# Walking Through Nanobody Swaps Against a Methyltransferase

The target is a methylated-DNA–protein-cysteine methyltransferase from Bacillota, and the binder is a nanobody, a single antibody domain. Both chains are numbered sequentially from 1.

Target sequence: MKQRTIKTTVSRLNLVEENGALIELNFVDATVSYHDNTPLLLQAEKEILEYMNGSRKEFTIPLQVEGTSFQKDVWNAMLQIPYGEVRSYGEIAKMIQRPKSCRAVGNACNKNPIAILIPCHRVIASNHKLGGFGCGADNKIRLHEIENIKL

Starting nanobody sequence: QVQLVESGGGLVQAGGSLRLSCAVSGRTSNLYSAGWFRQAPGKEREFVATINWRSGKTLYADSVKGRFTISRDTAKNMVFLQMNSLKIEDTALYYCAVVFISSSDVSPDPDEYSYWGQGTQVTVSS

Computed backbone of the complex, before any changes:
């Protein structure tokens, strides 16, 4: 398991790699500092910094996660939300063919292990309200600003 | 939205060959793995072959190993299944499936795949 901590315009991020895939991306405070230099972690850092400055809209980093079949369906559906667009919890539930599962979708979004790259910040509450975000509302607002999302 | 369209199915004599294609369109960034599954009438969907998108690592069902080859074209977002030495028991509706995030680099479990095509029929006659 290899880790790299990076500073961005939004926040301090920690990247975790295992077996050639990114497995975690977390918002962290200044007490977290890792310096591994694998090709994957360096490429992930590059792509994240390009995203933060507005020059990148899509990522190429291989992702691997553990979770229930339902959680993985939710996370796979979130990956289909285009840059600069949003979907409600209900819309995600419909996309995974479980239209009565809005609350469970919200729970799965909050358990997203790879923030930003699995774009839970693109999932919102009904009536175009911001909704929750596992990494804090301020970080969600800043990611919306990067993508020019206006609610 | 990602869309999958299979083609290349048809009627073929036992011992013959077919090449199936699957075009993956829409949002294809972060495509993680792709696979072929099949379903004969009255049977459950069964695994055929899968390929990791980035590495090219493959996994095959024992029943097709040595006869079928999965491949992909990452530039064109296409998945292929070359089927040689076809048998009557290979008759089925063949589905392409993809996933963008998974627990493993290749998996025979259909529940690991989130997006599916409508299928292409392969019929092997004696």
């Amino acid at each position: 398991m290899k880790q790299r901590t990076i500073k961005t315009t939004v926040s301090r991020l920690n990247l975790v790699e295992e077996n050639g895939a990114l497995i975690e991306l977390n918002f962290v405070d200044a007490t977290v500092s890792y310096h591994d230099n694998t090709p994957l972690l360096l490429q992930a850092e590059k792509e994240i910094l390009e995203y933060m400055n507005g020059s990148r809209k899509e990522f190429t980093i291989p992702l691997q996660v553990e979770g229930t079949s339902f959680q993985k369906d939710v996370w796979n559906a979130m990956l289909q939300i285009p840059y600069g667009e949003v979907r409600s919890y209900g819309e995600i539930a419909k996309m995974i063919q479980r239209p009565k599962s809005c609350r469970a979708v919200g729970n799965a979004c909050n358990k997203n292990p790879i923030a930003i790259l699995i774009p839970c910040h693109r999932v919102i509450a009904s009536n175009h309200k911001l909704g929750g975000f596992g990494c804090g509302a301020d970080n969600k607002i800043r990611l919306h600003e990067i993508e020019n999302i206006k609610l | 939205q990602v869309q999958l369209v299979e083609s290349g199915g048809g009627l073929v004599q036992a011992g013959g060959s077919l090449r199936l294609s699957c075009a993956v369109s829409g949002r294809t960034s972060n495509l993680y793995s792709a696979g072929w599954f099949r379903q004969a009438p009255g049977k459950e969907r069964e695994f055929v072959a899968t390929i990791n998108w980035r590495s090219g690592k493959t996994l095959y069902a024992d029943s097709v190993k040595g006869r079928f080859t999965i491949s992909r074209d990452t530039a064109k977002n296409m998945v292929f299944l070359q089927m040689n030495s076809l048998k009557i028991e290979d008759t089925a509706l063949y589905y392409c499936a993809v996933v963008f995030i998974s627990s493993s680099d290749v998996s025979p479990d259909p529940d690991e795949y989130s997006y599916w095509g409508q299928g292409t029929q392969v019929t092997v006659s004696s």

Every structure here is modelled, and every effect on binding is a computer's judgment, drawn from how a structure prediction model rated the interface; nothing was measured.

## Trial 1: I to N at position 101

This swap, in the binder's third loop (CDR3), is predicted to destabilize the complex severely, so the starting design remains the running best. I101 sits against the target's L63, V65, W75, N76, L79 and I118, a mostly greasy surface, and its backbone hydrogen-bonds to N76. With N101, the model no longer settles on a trustworthy placement of the binder. The likely reason is polarity: N is a poor match for a surface this apolar.

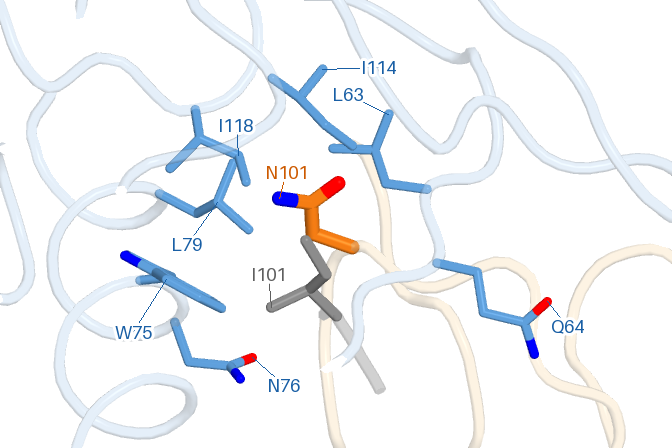
Close-up of I to N at position 101, with the variant laid onto the earlier design's pose: old side chain gray, new one orange, and target residues including L63, W75, L79 and I118 in blue. Dashes in these pictures mark polar contacts in a single prediction; only those that persist from model to model count as bonds in the text.

## Trial 2: S to N at position 114

Now a swap near the end of CDR3, and the complex is predicted to bind more tightly. N114 joins the running best. S114 hydrogen-bonds to the target's D73 and rests on N76. N114 keeps both contacts and adds a hydrogen bond to N76. Elsewhere, the binder's R27 shifts a hydrogen bond from the backbone of the target's Q80 to that of L79, and the binder's N30 comes to rest on T60. A longer polar side chain that can reach two polar target residues at once probably explains the gain.

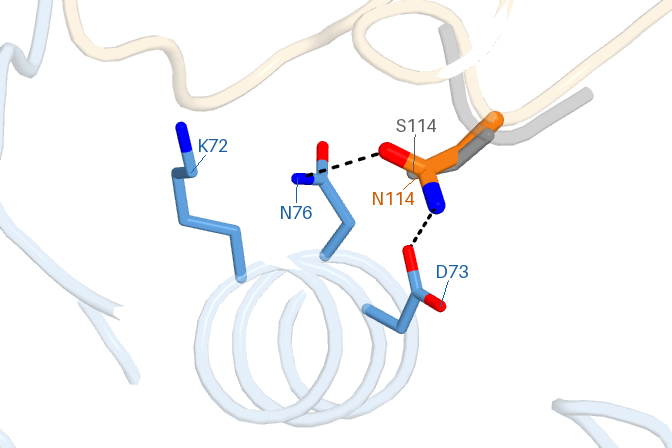
Close-up of S to N at position 114, with the target's K72, D73 and N76.

## Trial 3: F to R at position 100

Position 100 comes just before I101 in CDR3. Putting R there is predicted to destabilize the complex severely, and the running best stays as it is. F100 has one recorded hydrogen bond, from its backbone to the target's N76. The R100 variant gives no placement the model trusts. Since a backbone bond does not depend directly on the side chain, the contacts alone do not explain so large an effect. Trading a large aromatic ring for a charged chain is the obvious suspect.

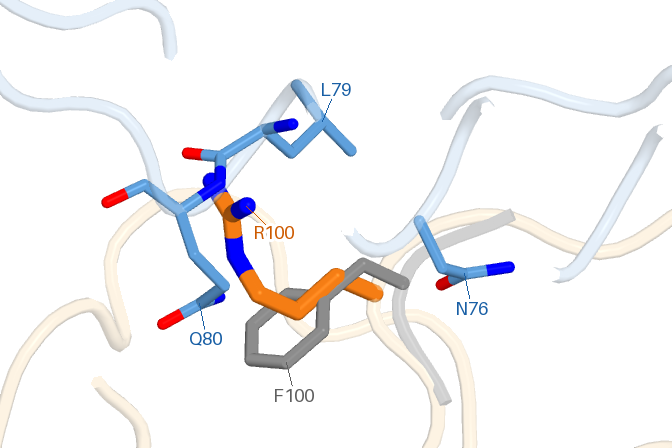
Close-up of F to R at position 100, with the variant laid onto the earlier design's pose and the target's N76, L79 and Q80 shown.

## Trial 4: F to V at position 100

The same residue is swapped again, this time for one that is apolar but much smaller. The variant is predicted to bind far more weakly, and F100 stays in the running best. Once more, the backbone hydrogen bond to the target's N76 gives way to a model with no dependable pose. V carries no charge, so charge cannot be the whole story at this position. What V and R both lack is the aromatic ring, which suggests, without proving, that the ring itself matters here.

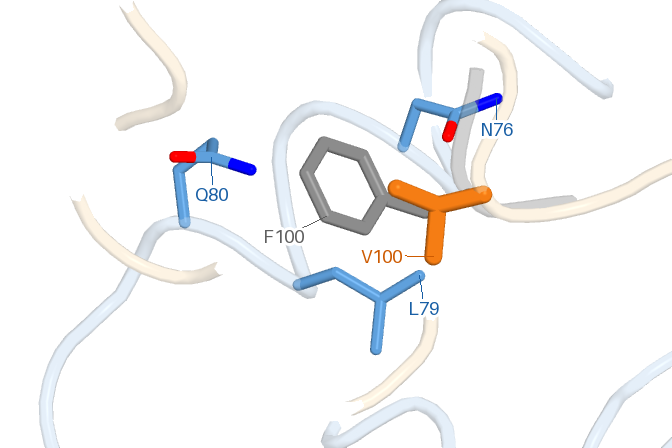
Close-up of F to V at position 100, with the target's N76, L79 and Q80.

## Trial 5: S to V at position 104

Further along CDR3, this swap leaves predicted binding about where it was, and the running best does not change. S104 lies at the edge of the interface, making only slight contact with the target's Q64, and V104 does the same. A side chain that touches so little has little to gain or lose, so exchanging a small polar residue for a small apolar one probably goes almost unnoticed.

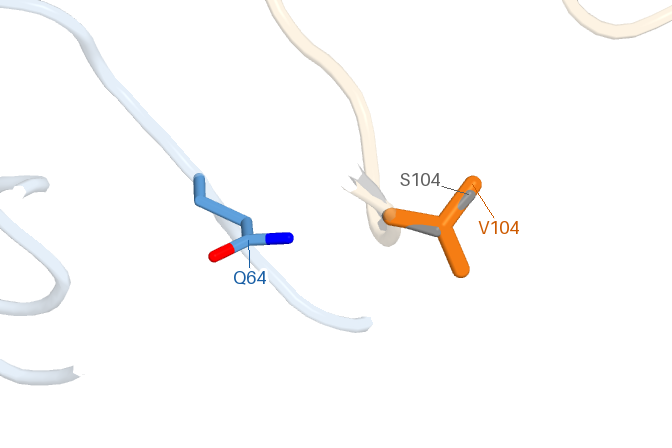
Close-up of S to V at position 104, with the target's Q64.

## Trial 6: I to V at position 101

Back at the greasy contact of CDR3, the variant is predicted to bind more tightly than the running best, and V101 is carried forward. I101 touches the target's L63, V65, W75, N76, L79 and I118. V101 keeps most of that list, gives up I118 and picks up Q64, while its backbone still hydrogen-bonds to N76. The binder's N30 also loses its contact with T60. The contact list hardly grows, so it does not account for the gain. One possibility is that V, apolar like I but slightly smaller, fits this surface with less crowding.

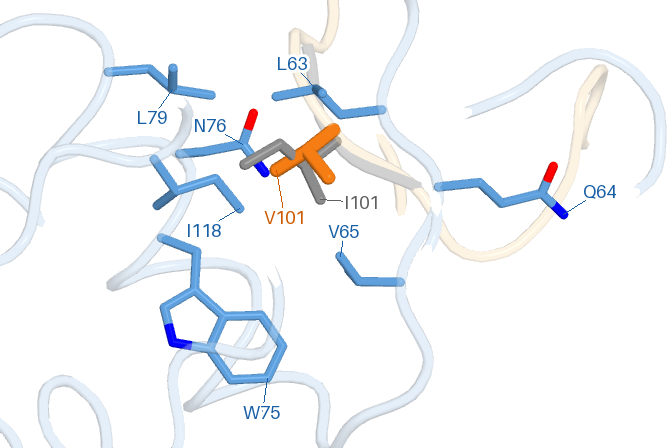
Close-up of I to V at position 101, with the target's L63, Q64, V65, W75, N76, L79 and I118.

## Trial 7: N to L at position 30

N30 belongs to the binder's first loop (CDR1). Replacing it with L is predicted to destabilize the complex, and the running best keeps N30. That residue rests on the target's F59 and hydrogen-bonds to the backbone of I61. L30 spreads over F59, T60, I61 and L63, but it cannot make the hydrogen bond. Nearby, the binder's R54 gains a hydrogen bond to the backbone of T60, and V101 exchanges Q64 for I118. The wider apolar contact apparently does not make up for the lost polar one.

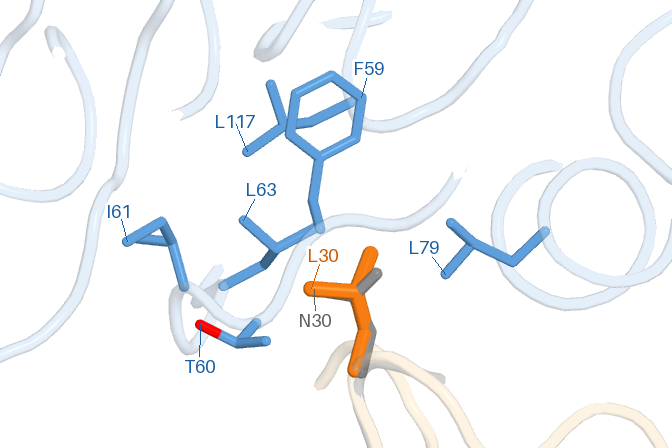
Close-up of N to L at position 30, with target residues including F59, T60, I61 and L63.

## Trial 8: S to T at position 103

Though this CDR3 swap adds only a methyl group, the variant is predicted to bind more weakly, and S103 stays. S103 is well connected: its backbone hydrogen-bonds to the target's Q64, and its side chain hydrogen-bonds to the backbone of V65 and to K72. T103 keeps the backbone bond but loses both side-chain bonds, merely resting against K72. T can still hydrogen-bond, so its slight extra bulk may be what disturbs the arrangement.

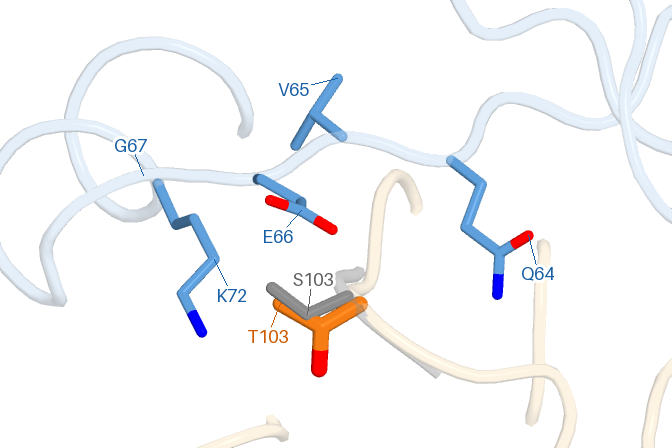
Close-up of S to T at position 103, with the target's Q64, V65, E66, G67 and K72.

## Trial 9: R to P at position 54

This swap falls in the second loop (CDR2) and is predicted to stabilize the complex, so P54 enters the running best. The recorded contact is the same before and after: R54 rests on the target's P62, and so does P54. The contacts therefore do not explain the improvement. A tentative reading is that a compact, uncharged side chain suits an apolar neighbor such as P62 better than a long, charged one.

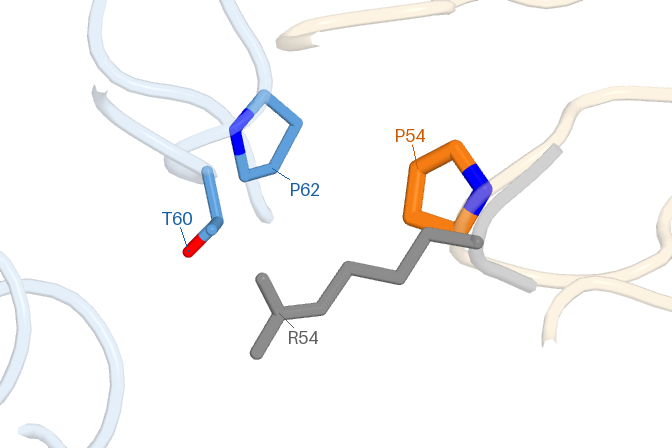
Close-up of R to P at position 54, with the target's T60 and P62.

## Trial 10: S to F at position 103

A much larger change at position 103 leaves predicted binding about level, so the running best keeps S103. The backbone hydrogen bond to the target's Q64 survives. The side-chain hydrogen bonds to V65 and K72 disappear, and F103 instead covers V65, E66, G67 and K72. Around it, the binder's E112 trades its salt bridge with K72 for a backbone hydrogen bond, N114 gains a hydrogen bond to K72, and Y32 lets go of L63. The broad contact of the large ring may roughly offset the polar contacts that are lost.

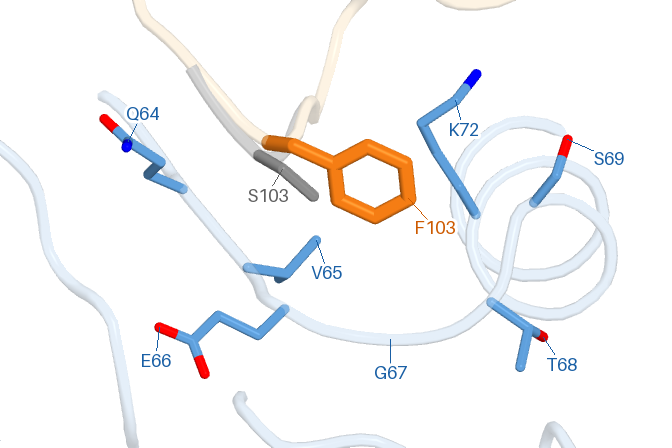
Close-up of S to F at position 103, with target residues including Q64, V65, E66, G67 and K72.

## Trial 11: S to R at position 102

Next door in CDR3, R is predicted to destabilize the complex severely, and S102 remains in the running best. S102 pairs with the target's V65, backbone to backbone. With R102, the model finds no pose it can stand behind. The lost contact does not involve the S side chain, so the trouble probably comes from what R brings: a long, charged chain where a small one had been.

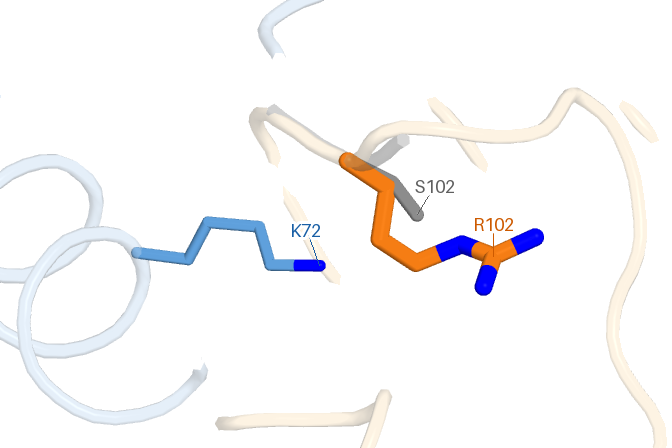
Close-up of S to R at position 102, with the target's K72.

## Trial 12: S to K at position 103

This variant is predicted to bind more weakly, and the running best is unchanged. K103 still hydrogen-bonds through its backbone to the target's Q64 and gains a backbone-to-backbone bond with V65. It gives up the side-chain hydrogen bonds to V65 and K72, however, and the binder's Y32 loses its contact with L63. K103 also brings a positive charge close to K72, which is positive too. Repulsion between the two is the likeliest reason for the decline.

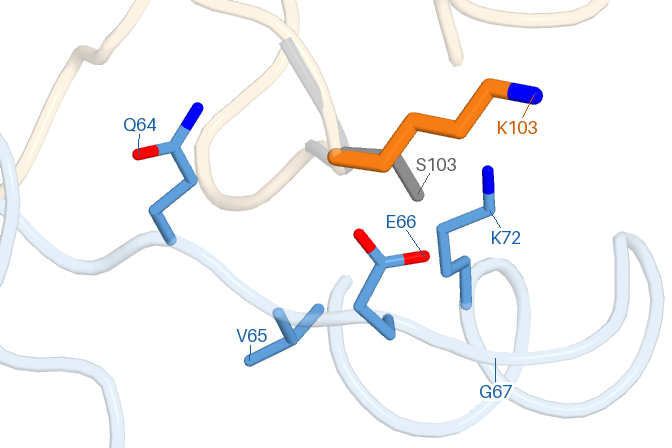
Close-up of S to K at position 103, with the target's Q64, V65, E66, G67 and K72.

## Trial 13: N to S at position 30

In CDR1 again, N30 gives way to a smaller polar residue, and the complex is predicted to be less stable. N30 stays in the running best. Its hydrogen bond to the backbone of the target's I61 is replaced by one from S30 to the backbone of F59. The neighborhood shifts as well: the binder's T28 gains contacts with L79, Q80 and P82, while Q1 and V2 lose theirs with Q80. L30 and S30 both lack the bond to I61, so that bond may be what favors N.

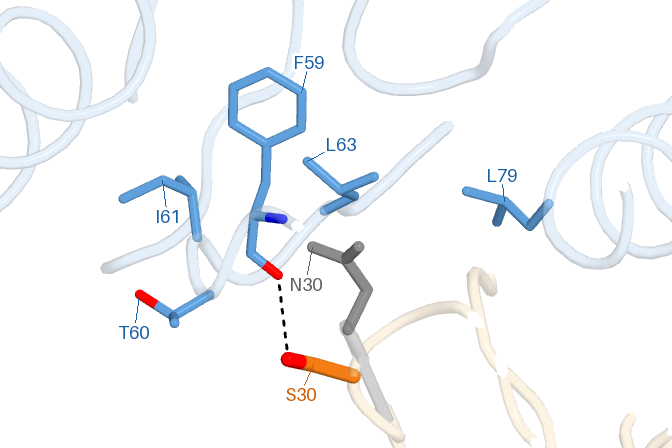
Close-up of N to S at position 30, with the target's F59, T60, I61, L63 and L79.

## Trial 14: S to E at position 102

With E at position 102, the variant is predicted to bind far more weakly, and S102 is retained. The backbone-to-backbone pairing with the target's V65 is still there. What goes missing lies elsewhere: the binder's Q1 no longer rests on Q80, and R27 loses a backbone hydrogen bond to that same residue. These losses look too small to explain the result. R and E carry opposite charges and both do badly, so the shared problem may be a larger, charged side chain in a spot held by a small one.

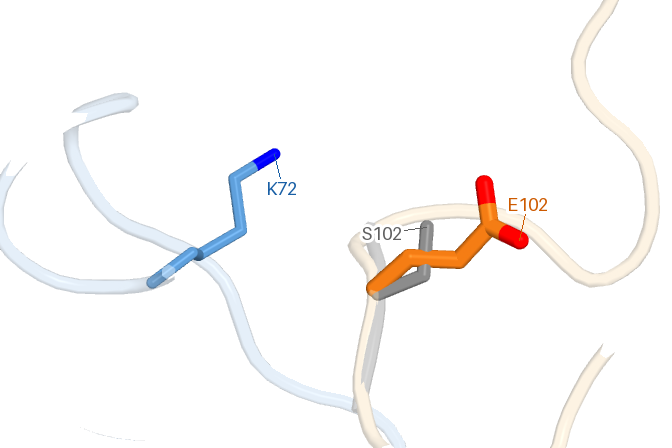
Close-up of S to E at position 102, with the target's K72.

## Trial 15: Y to F at position 32

Removing a single hydroxyl group in CDR1 makes almost no difference to predicted binding, and the running best keeps Y32. Y32 rests on the target's P62, L63 and Q64, and F32 rests on the same three. The aromatic ring, common to both, probably does most of the work, with the hydroxyl adding little.

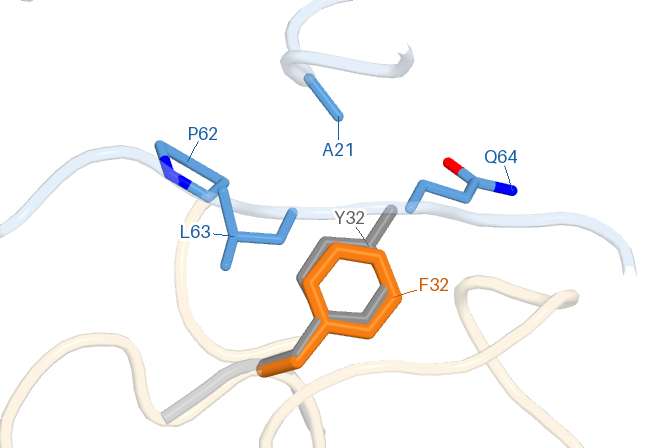
Close-up of Y to F at position 32, with the target's A21, P62, L63 and Q64.

## Trial 16: V to E at position 101

Here the swap is predicted to destabilize the complex severely, so V101 stays. In the running best, V101 touches the target's L63, V65, W75, N76, L79 and I118, and its backbone hydrogen-bonds to N76. E101 leaves the model without a convincing pose. A negative charge facing this greasy surface is probably very unfavorable, in line with the result for N at the same position.

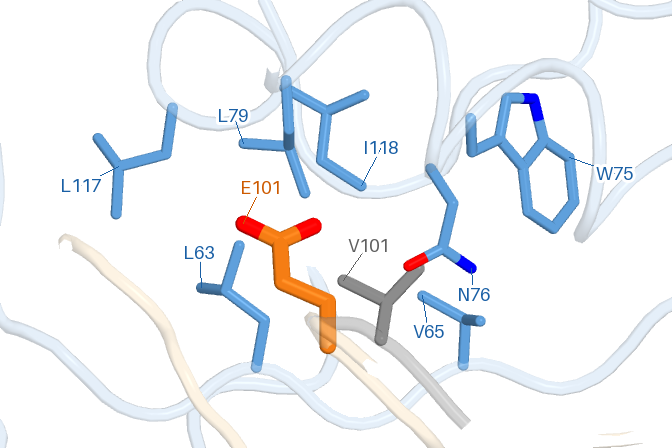
Close-up of V to E at position 101, with the variant laid onto the earlier design's pose and target residues including L63, W75, L79 and I118 shown.

## Trial 17: S to T at position 103

This swap has been tried before, but the running best now carries P54 instead of R54. This time predicted binding is about the same, and S103 is kept. T103 retains all three hydrogen bonds: backbone to the target's Q64, and side chain to the backbone of V65 and to K72. The only recorded loss is the contact between the binder's Y32 and L63. Keeping the side-chain bonds fits the milder outcome, though the contacts do not show why T103 holds them here and not earlier.

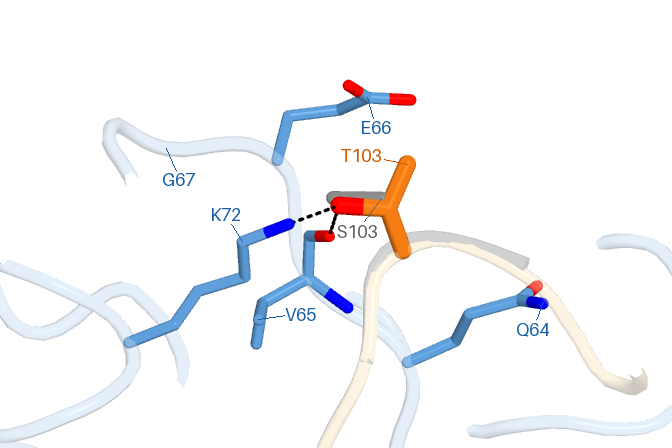
Close-up of S to T at position 103, with the target's Q64, V65, E66, G67 and K72.

## Trial 18: D to Y at position 105

D105, also in CDR3, makes only slight contact with the target's Q64. Y in its place is predicted to bind far more weakly, and the running best stands. Y105 actually gains contacts, resting on the target's N19 and hydrogen-bonding to its backbone. Those additions plainly do not rescue the complex, and the contacts do not say what goes wrong. A bulky aromatic ring in place of a small, charged side chain may simply be hard to accommodate.

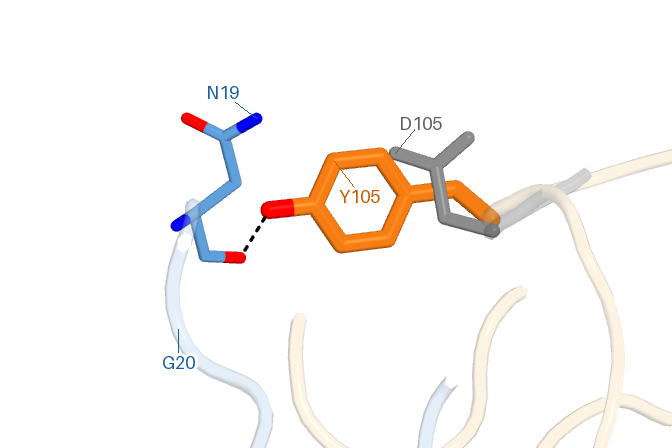
Close-up of D to Y at position 105, with the target's N19 and G20.

## The Final Design

The overall best is the starting nanobody with three swaps: S to N at position 114, I to V at position 101, and R to P at position 54. It is predicted to bind much more tightly than the starting design, with a confidently modelled interface.

Final nanobody sequence: QVQLVESGGGLVQAGGSLRLSCAVSGRTSNLYSAGWFRQAPGKEREFVATINWPSGKTLYADSVKGRFTISRDTAKNMVFLQMNSLKIEDTALYYCAVVFVSSSDVSPDPDEYNYWGQGTQVTVSS

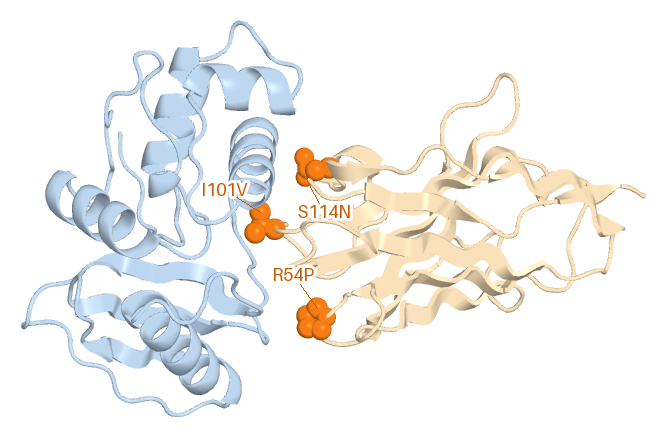
The whole final complex, with the target in pale blue, the binder in pale orange, and the side chains that differ from the start as orange spheres.

## What This Target Wants from a Binder

The predictions favor a binder whose CDR3 carries the center of the interface. Position 101 faces the target's L63, V65, W75, L79 and I118 and calls for a compact apolar side chain: V is favored over I, while N and E both fare very badly. At position 100, the predictions favor keeping F, since neither charged R nor small V replaces it. Position 102 does best with small S; R and E are both strongly disfavored.

Around this center, polar contacts matter. N at position 114 can reach both D73 and N76 on the target. Position 103 is more forgiving: S is a sound choice, F comes out level, and T depends on the background, but K is disfavored beside the target's positive K72. The binder's E112 forms a salt bridge with K72 in the final model, a sensible pairing of charges, though no trial tests it.

In the other loops, the predictions favor N at position 30, where it bonds to the backbone of I61, an aromatic ring at position 32 against P62 and L63, and P at position 54 against P62. At the rim, position 104 tolerates S or V, but slight contact is no license for any change: Y at position 105 is strongly disfavored. Above all, the predictions advise against placing polar or charged groups on the greasy patch, positive charge near K72, or bulk where a small residue already fits.